A tryptophan on a β-strand, with a tyrosine and an arginine nearby, marks the binding site on this target, a cupin type-1 domain-containing protein from Opisthokonta. The binder is an 85-residue minibinder. All structures are computed, and every effect on binding is a judgement drawn from a predicted interface, not a measurement.

Target sequence: MLEQEPIKFAGGEVRIADTKNFPISQSVAAAHVLINPHGLRTMHWHPNASEWSYFIRGKARVTIFASNGTARTFNYQAGDIGIVPRNMAHFVENIGDEPIEMLEVFRASKFQDFSLEQWLAQTPQTMVVEHLNLDGGNAKRFLDSISKKKVPVKPGRRSSFSL

Starting binder: MTVRELEKAMYQLDDNMTALAEAVRNGESLSNTIKAYRSGIETLEKLLKEAEDPNLQEIIRIALEFYRRVLKRAESGNGSIRIRQ

Modelled complex:
């Protein structure tokens, strides 16, 4: 039974435990994650660890980005085990009407969770504009939308307007 | 309990998962893997009793739940183990 209180978000909740506060530690990390129906565990990667996951319940669609520039997408269900090699970006969609509950364990000296939004927020704005070919009001609107706060789980969008 | 002892146990968990994945992929018997998982659980249970730091305790609890759930499916022996990449 897990004893720590989760961090709650609109899209679900996470419990992350690591050893980052030990001055000379070889860090390890583990997580318990809930993703609300149709929610999203946002795109991220772990530069210093491979990730093993166990899906307790729910239906997930996981996309993993390989180093050769390809992406692979797999459906997972309760009882499935996932492995994401070190430094491969990935995200998890809840494609069902029930919560995803999953466990994650990391073989790492230090837990690092580097996300797409973190990358965008730390990139100079003129470079974001140049890389994405943004112009005019679209550039300002996009730049204003970039969160400086990590949101690891986002709520689902169940609308024909999601396009 | 030290962070180093926990790190060693978590590295063993990764090795045990790797061995399970190979056995499943190759259609091999899971008997040795099941023994390794039981041993990993006993180690983590001992470390949990010794741990005082709340973060270390929570890592151990999550790792134990991971081990126990995988072990239960491996012991069922009905081909229910799926490992996806």
């Amino acid at each position: 039974m897990l004893e720590q209180e989760p961090i709650k978000f609109a899209g679900g909740e996470v419990r992350i435990a690591d050893t980052k506060n030990f001055p000379i530690s070889q860090s390890v990390a583990a997580a318990h994650v809930l993703i609300n129906p149709h929610g999203l565990r946002t795109m991220h990667w772990h530069p210093n660890a491979s990730e093993w996951s166990y899906f307790i319940r729910g239906k997930a669609r996981v996309t993993i980005f390989a180093s050769n520039g390809t992406a692979r997408t797999f459906n997972y269900q309760a009882g499935d085990i996932g492995i994401v090699p070190r430094n491969m970006a990935h995200f998890v969609e809840n494609i069902g009407d029930e919560p995803i509950e999953m466990l994650e364990v990391f073989r790492a000296s230090k837990f690092q969770d580097f996300s797409l939004e973190q990358w965008l927020a730390q990139t100079p704005q003129t470079m974001v504009v140049e890389h994405l070919n943004l112009d005019g009001g679209n550039a300002k609107r996009f730049l204003d939308s970039i969160s400086k706060k990590k949101v690891p789980v986002k709520p689902g969008r169940r609308s024909s307007f999601s396009l | 309990m030290t962070v180093r002892e926990l790190e060693k146990a978590m590295y063993q968990l990764d090795d045990n998962m790797t061995a399970l994945a190979e056995a499943v992929r190759n259609g091999e018997s899971l008997s040795n893997t099941i023994k390794a998982y039981r041993s990993g659980i006993e180690t983590l249970e001992k470390l949990l009793k010794e741990a005082e730091d709340p973060n270390l305790q929570e890592i151990i609890r999550i790792a134990l739940e991971f081990y126990r759930r995988v072990l239960k499916r491996a012991e069922s022996g009905n081909g229910s183990i799926r490992i996806r990449q």

The binder lays helices 1 and 3 across the target's sheet and pairs its C-terminal strand with target Ile81 and Ile83. Each variant is made from and compared with the template, the best design so far, beginning with this one. Substitutions always belong to the binder.

The variant F66M, V70A, R82I ranks far worse and has no reliable pose. In helix 3, Phe66 ordinarily covers target Trp52, Ser53, Tyr54, Leu103 and Val105, while Val70 meets target Tyr54 and Ile81. On the strand, Arg82 forms a salt bridge with target Asp80. Reduced hydrophobic coverage and the missing charge could both contribute.

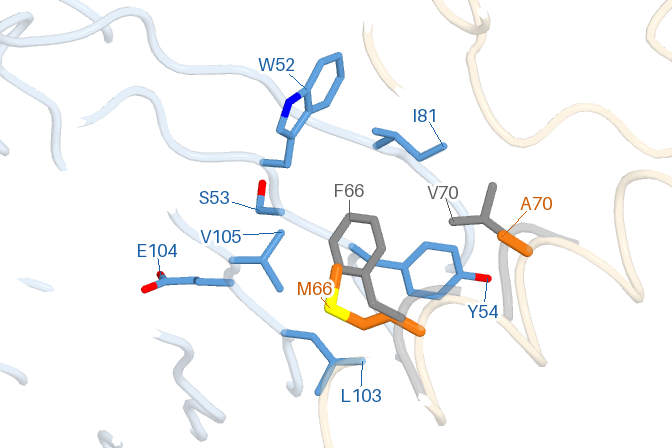
F66M and V70A on the template's pose, with old side chains gray, new ones orange, and target residues, including Trp52, Tyr54 and Ile81, blue. These views use one predicted model apiece and draw its polar contacts as dashes; the description keeps to bonds found in a majority of the models.

With L56E, I59K and V70A, predicted binding is much weaker, and the placement is uncertain. The template's Leu56 rests on target Phe22, and its Ile59 on target Ala17, Asp18 and Val28. Charges on this face of helix 3 probably suit such largely nonpolar partners poorly, although Val70 is also shortened.

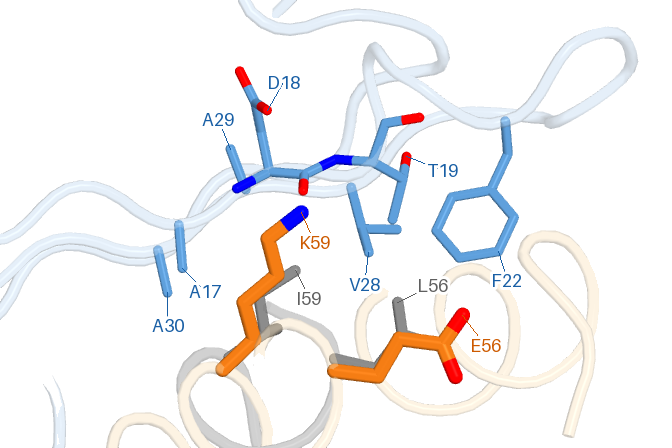
I59K and L56E on the template's pose, near target Ala17, Phe22 and Val28.

Combining E58A, R73T and R84Y is predicted to be severely damaging. The pose shifts, and Ala58 in helix 3 meets target Phe22, giving up glutamate's hydrogen bonds to the backbone of target Glu3 and Gln4. Thr73 leaves target Tyr54. Tyr84 finds target Ile64 and Phe74 but loses the backbone pairing with target Ile81 and Ile83, for which the new packing apparently does not compensate.

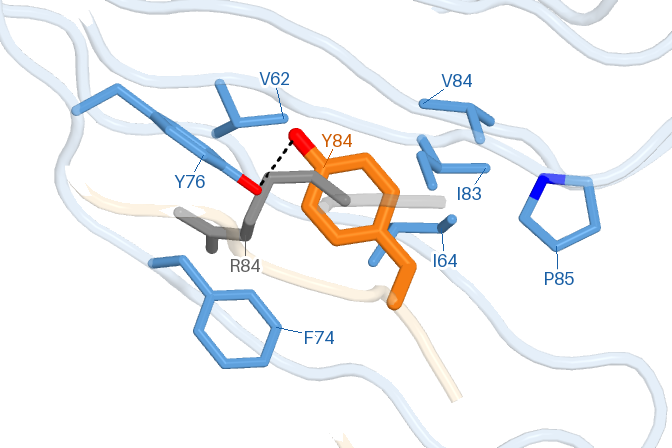
R84Y, with the old binder laid onto the new pose, near target Ile64, Phe74 and Tyr76.

For F66Y with R69I, the predicted effect is strongly negative, and no dependable pose emerges. Tyrosine adds a hydroxyl that may be hard to accommodate in the hydrophobic patch beneath Phe66. A turn along the helix, isoleucine may lack the reach that lets Arg69 lie against target Tyr54 and Ile56.

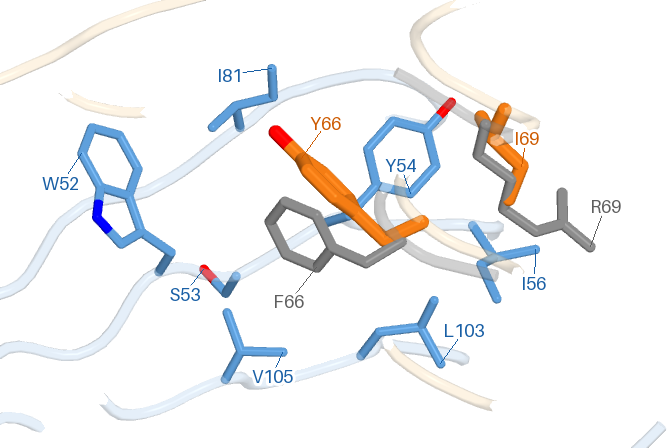
F66Y and R69I on the template's pose, near target Trp52, Tyr54 and Ile56.

I59Y, R61L and R84M together rank much worse. The binder moves, with the bulky Tyr59 keeping target Val28 but leaving Ala17 and Asp18. Leu61 in helix 3 drops arginine's contacts with target Leu2 and Glu3. Met84 lies against target Arg72 and Phe74 without the former strand pairing, so both ends of the interface are disturbed.

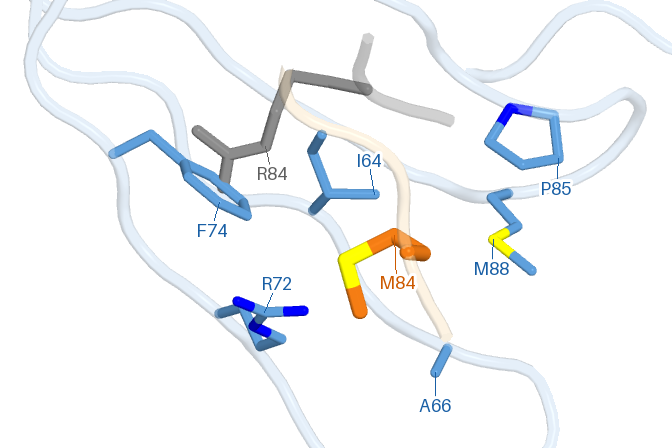
R84M, with the old binder laid onto the new pose, near target Arg72 and Phe74.

Predicted binding is far weaker for Y11L, L20M and R84S. In helix 1, Leu11 still meets target Arg107, while Met20 loses what was only a marginal contact with target Ile81. Ser84 touches target Phe74 instead of Tyr76 and forfeits the backbone pairing, the likeliest source of the decline.

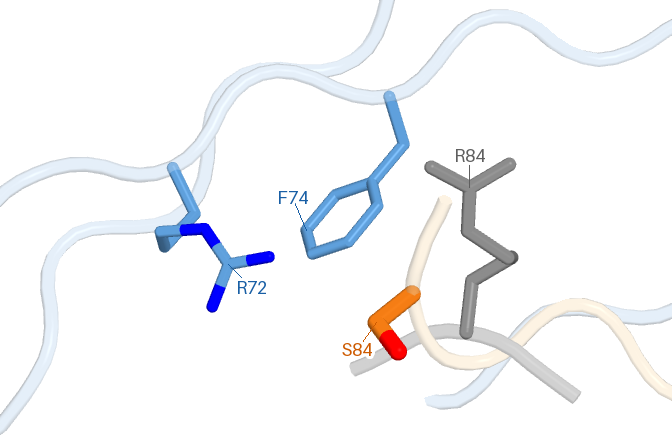
R84S, with the old binder laid onto the new pose, beside target Arg72 and Phe74.

The pair I83W and Q85I is predicted to be highly damaging. Binder Ile83 sits against target Ile81, whereas tryptophan finds no lasting partner, perhaps being too large for the strand edge. At the binder's terminus, Ile85 only grazes target Ile83, on which glutamine rested.

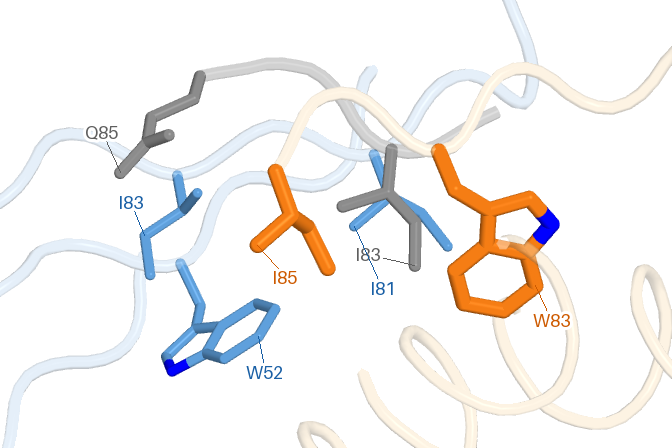
Q85I and I83W, with the old binder laid onto the new pose, near target Trp52, Ile81 and Ile83.

D15E, D53E and R61V are predicted to be tolerated, with essentially no change in rank, and the template stays. Glu15 in helix 1 gives up a faint contact with target Arg107, and Glu53 in a loop still meets target Phe22. Val61 exchanges target Leu2 and Glu3 for Met1. These peripheral positions seem to allow some latitude.

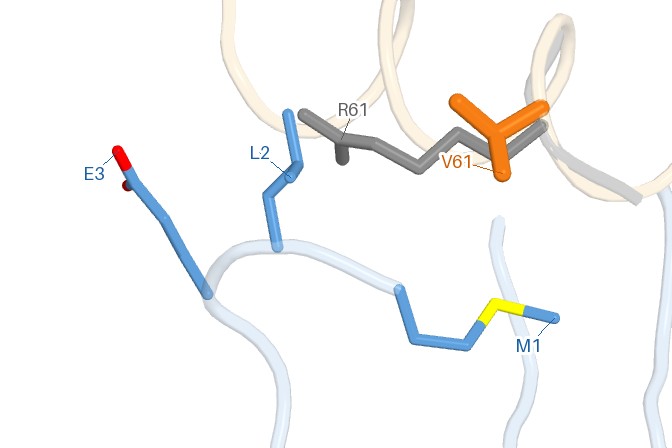
R61V beside target Met1, Leu2 and Glu3.

The variant V24L, R73K ranks better and becomes the template. Position 24 in helix 1 has no persistent target contact with either side chain. Lys73 preserves arginine's positive charge and its contacts with target Tyr54 and Gly79, and binder Arg84 gains a backbone hydrogen bond to target Tyr76. These small differences do not clearly explain the gain.

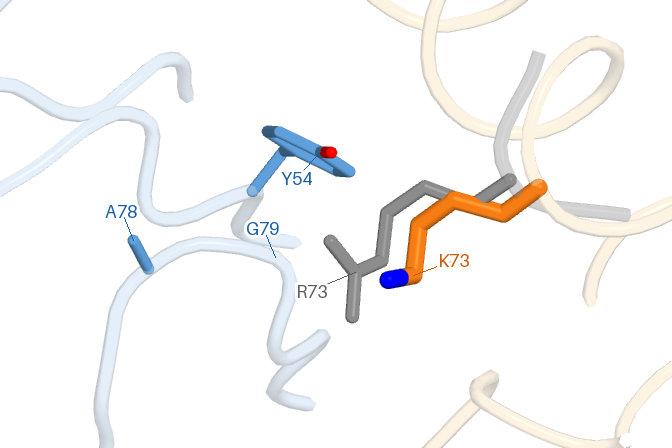
R73K beside target Tyr54, Ala78 and Gly79.

Introducing M10I, K73E and Q85V has a large negative predicted effect and leaves the pose unresolved. Met10 in helix 1 spans target Val28 and Val105, which a shorter, branched residue may not manage. Glu73 reverses the charge beside target Tyr54 and Gly79, and Val85 replaces the glutamine lying on target Ile83.

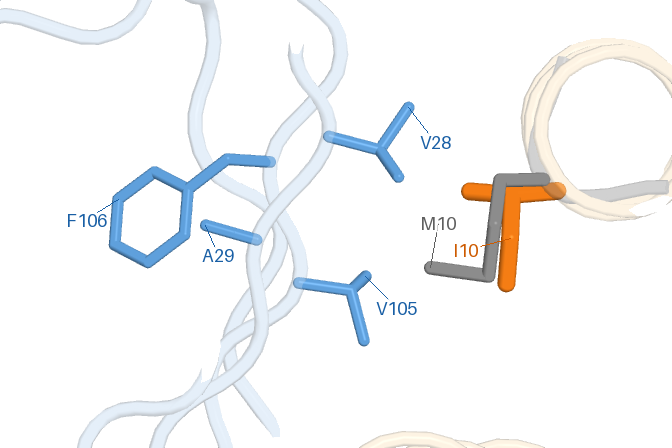
M10I on the template's pose, near target Val28 and Val105.

M17V, I62L and Q85L rank far below the template, with no trustworthy placement. Met17 reaches from helix 1 to target Trp52 and Ile81, and Ile62 in helix 3 fits among target Leu2, Ala30, Ala31 and Leu103. Both sites remain hydrophobic, so length and branching may matter, though the terminal substitution cannot be excluded.

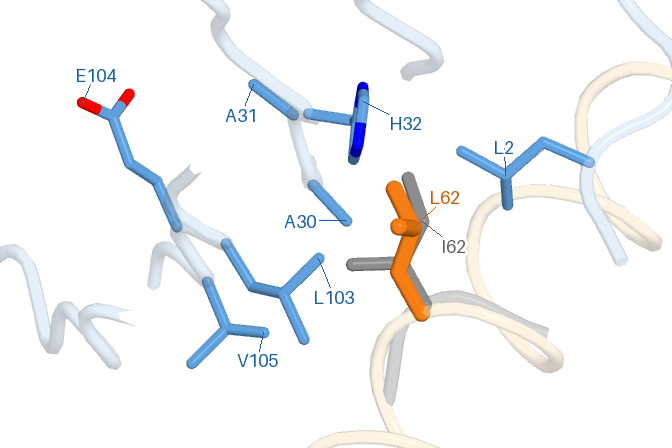
I62L on the template's pose, near target Ala30, Ala31 and Leu103.

L13I with F66L is predicted to be very damaging, and the complex is poorly defined. Leu13 in helix 1 only brushes target Val105, which makes the loss of the Phe66 ring over target Trp52 and Tyr54 the more plausible cause. Methionine, tyrosine and leucine at position 66 all accompany an uncertain pose, although none is tested alone.

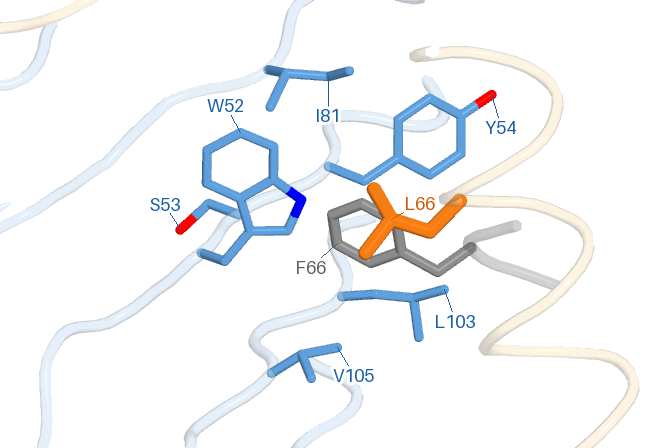
F66L among target Trp52, Tyr54, Leu103 and Val105.

R4K, E58L and I59M are predicted to be advantageous, and all three carry forward into a new template. Lys4 in helix 1 makes no regular target contact. Leu58 lacks glutamate's hydrogen bonds but keeps target Leu2, Gln4 and Ala17 and adds Arg15. Met59 retains isoleucine's partners and extends to target Ala29. Broader nonpolar packing plausibly underlies the gain, which no single substitution can claim.

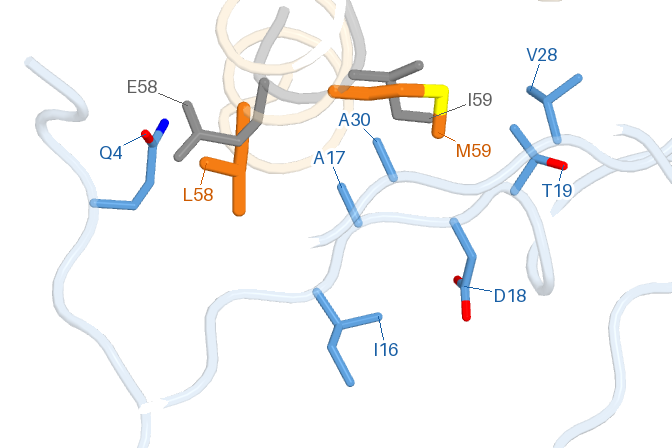
I59M and E58L near target Gln4, Ala17, Asp18 and Val28.

Predicted binding is weaker with L56Y and R84H. Tyr56 meets target Thr19 in place of Phe22. His84 keeps the strand pairing and forms a hydrogen bond with target Asp80, but loses arginine's bond to the backbone of target Asn75. The intact pairing may explain why this decline is milder than in the other variants at position 84.

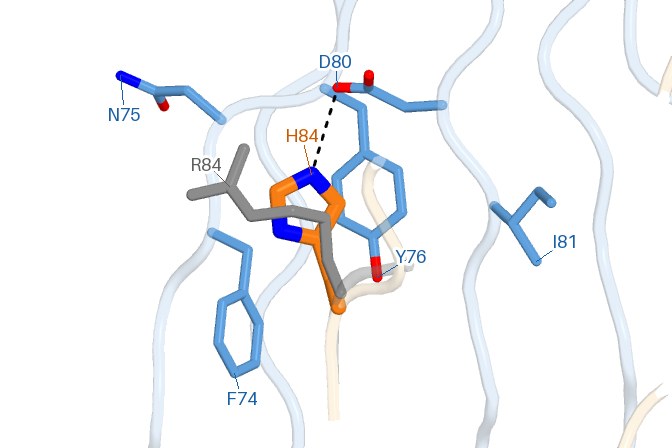
R84H near target Phe74, Asn75, Tyr76 and Asp80.

The variant T18N, R69L ranks much worse and lacks a convincing pose. Thr18 in helix 1 makes only glancing contact with target Trp52, whereas Arg69 lies on target Tyr54 and Ile56. As with isoleucine at position 69, a shorter, uncharged side chain may be a poor partner for the tyrosine ring.

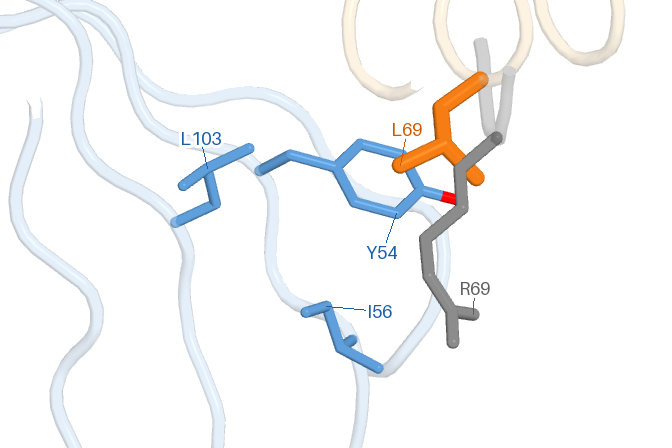
R69L beside target Tyr54, Ile56 and Leu103.

The best design overall carries R4K, V24L, E58L, I59M and R73K. It ranks better than the start, and its interface is predicted with confidence.

Final binder: MTVKELEKAMYQLDDNMTALAEALRNGESLSNTIKAYRSGIETLEKLLKEAEDPNLQLMIRIALEFYRRVLKKAESGNGSIRIRQ

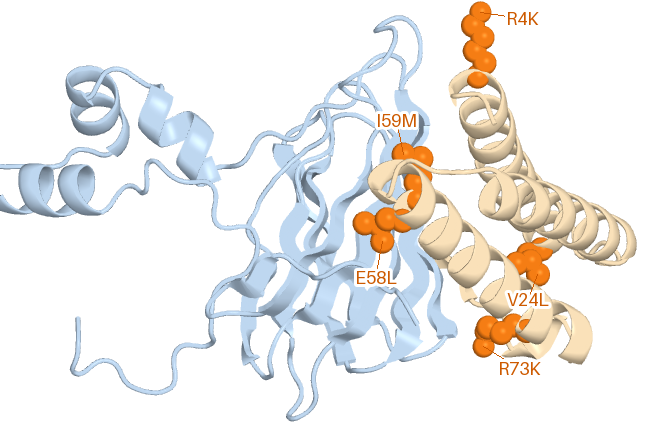
The final complex, with the target pale blue, the binder pale orange and side chains that differ from the start as orange spheres.

Because substitutions are made in groups, preferences at individual positions are inferences. The predictions favor a closely fitted hydrophobic centre, with binder Phe66 over target Trp52, Tyr54 and Leu103, supported by binder Met10, Met17, Ile62 and Val70. They favor nonpolar, nonaromatic side chains at binder positions 56, 58 and 59, facing target Phe22, Ala17 and Val28, and long basic ones at 69 and 73 beside target Tyr54. The final model also keeps salt bridges from binder Asp14 to target Arg107 and from binder Arg82 to target Asp80, with binder Ile83 and Arg84 completing the paired strand. The predictions argue against reshaping the central side chains, placing charges or large rings at binder positions 56 and 59, and trading the strand's backbone hydrogen bonds for side-chain packing.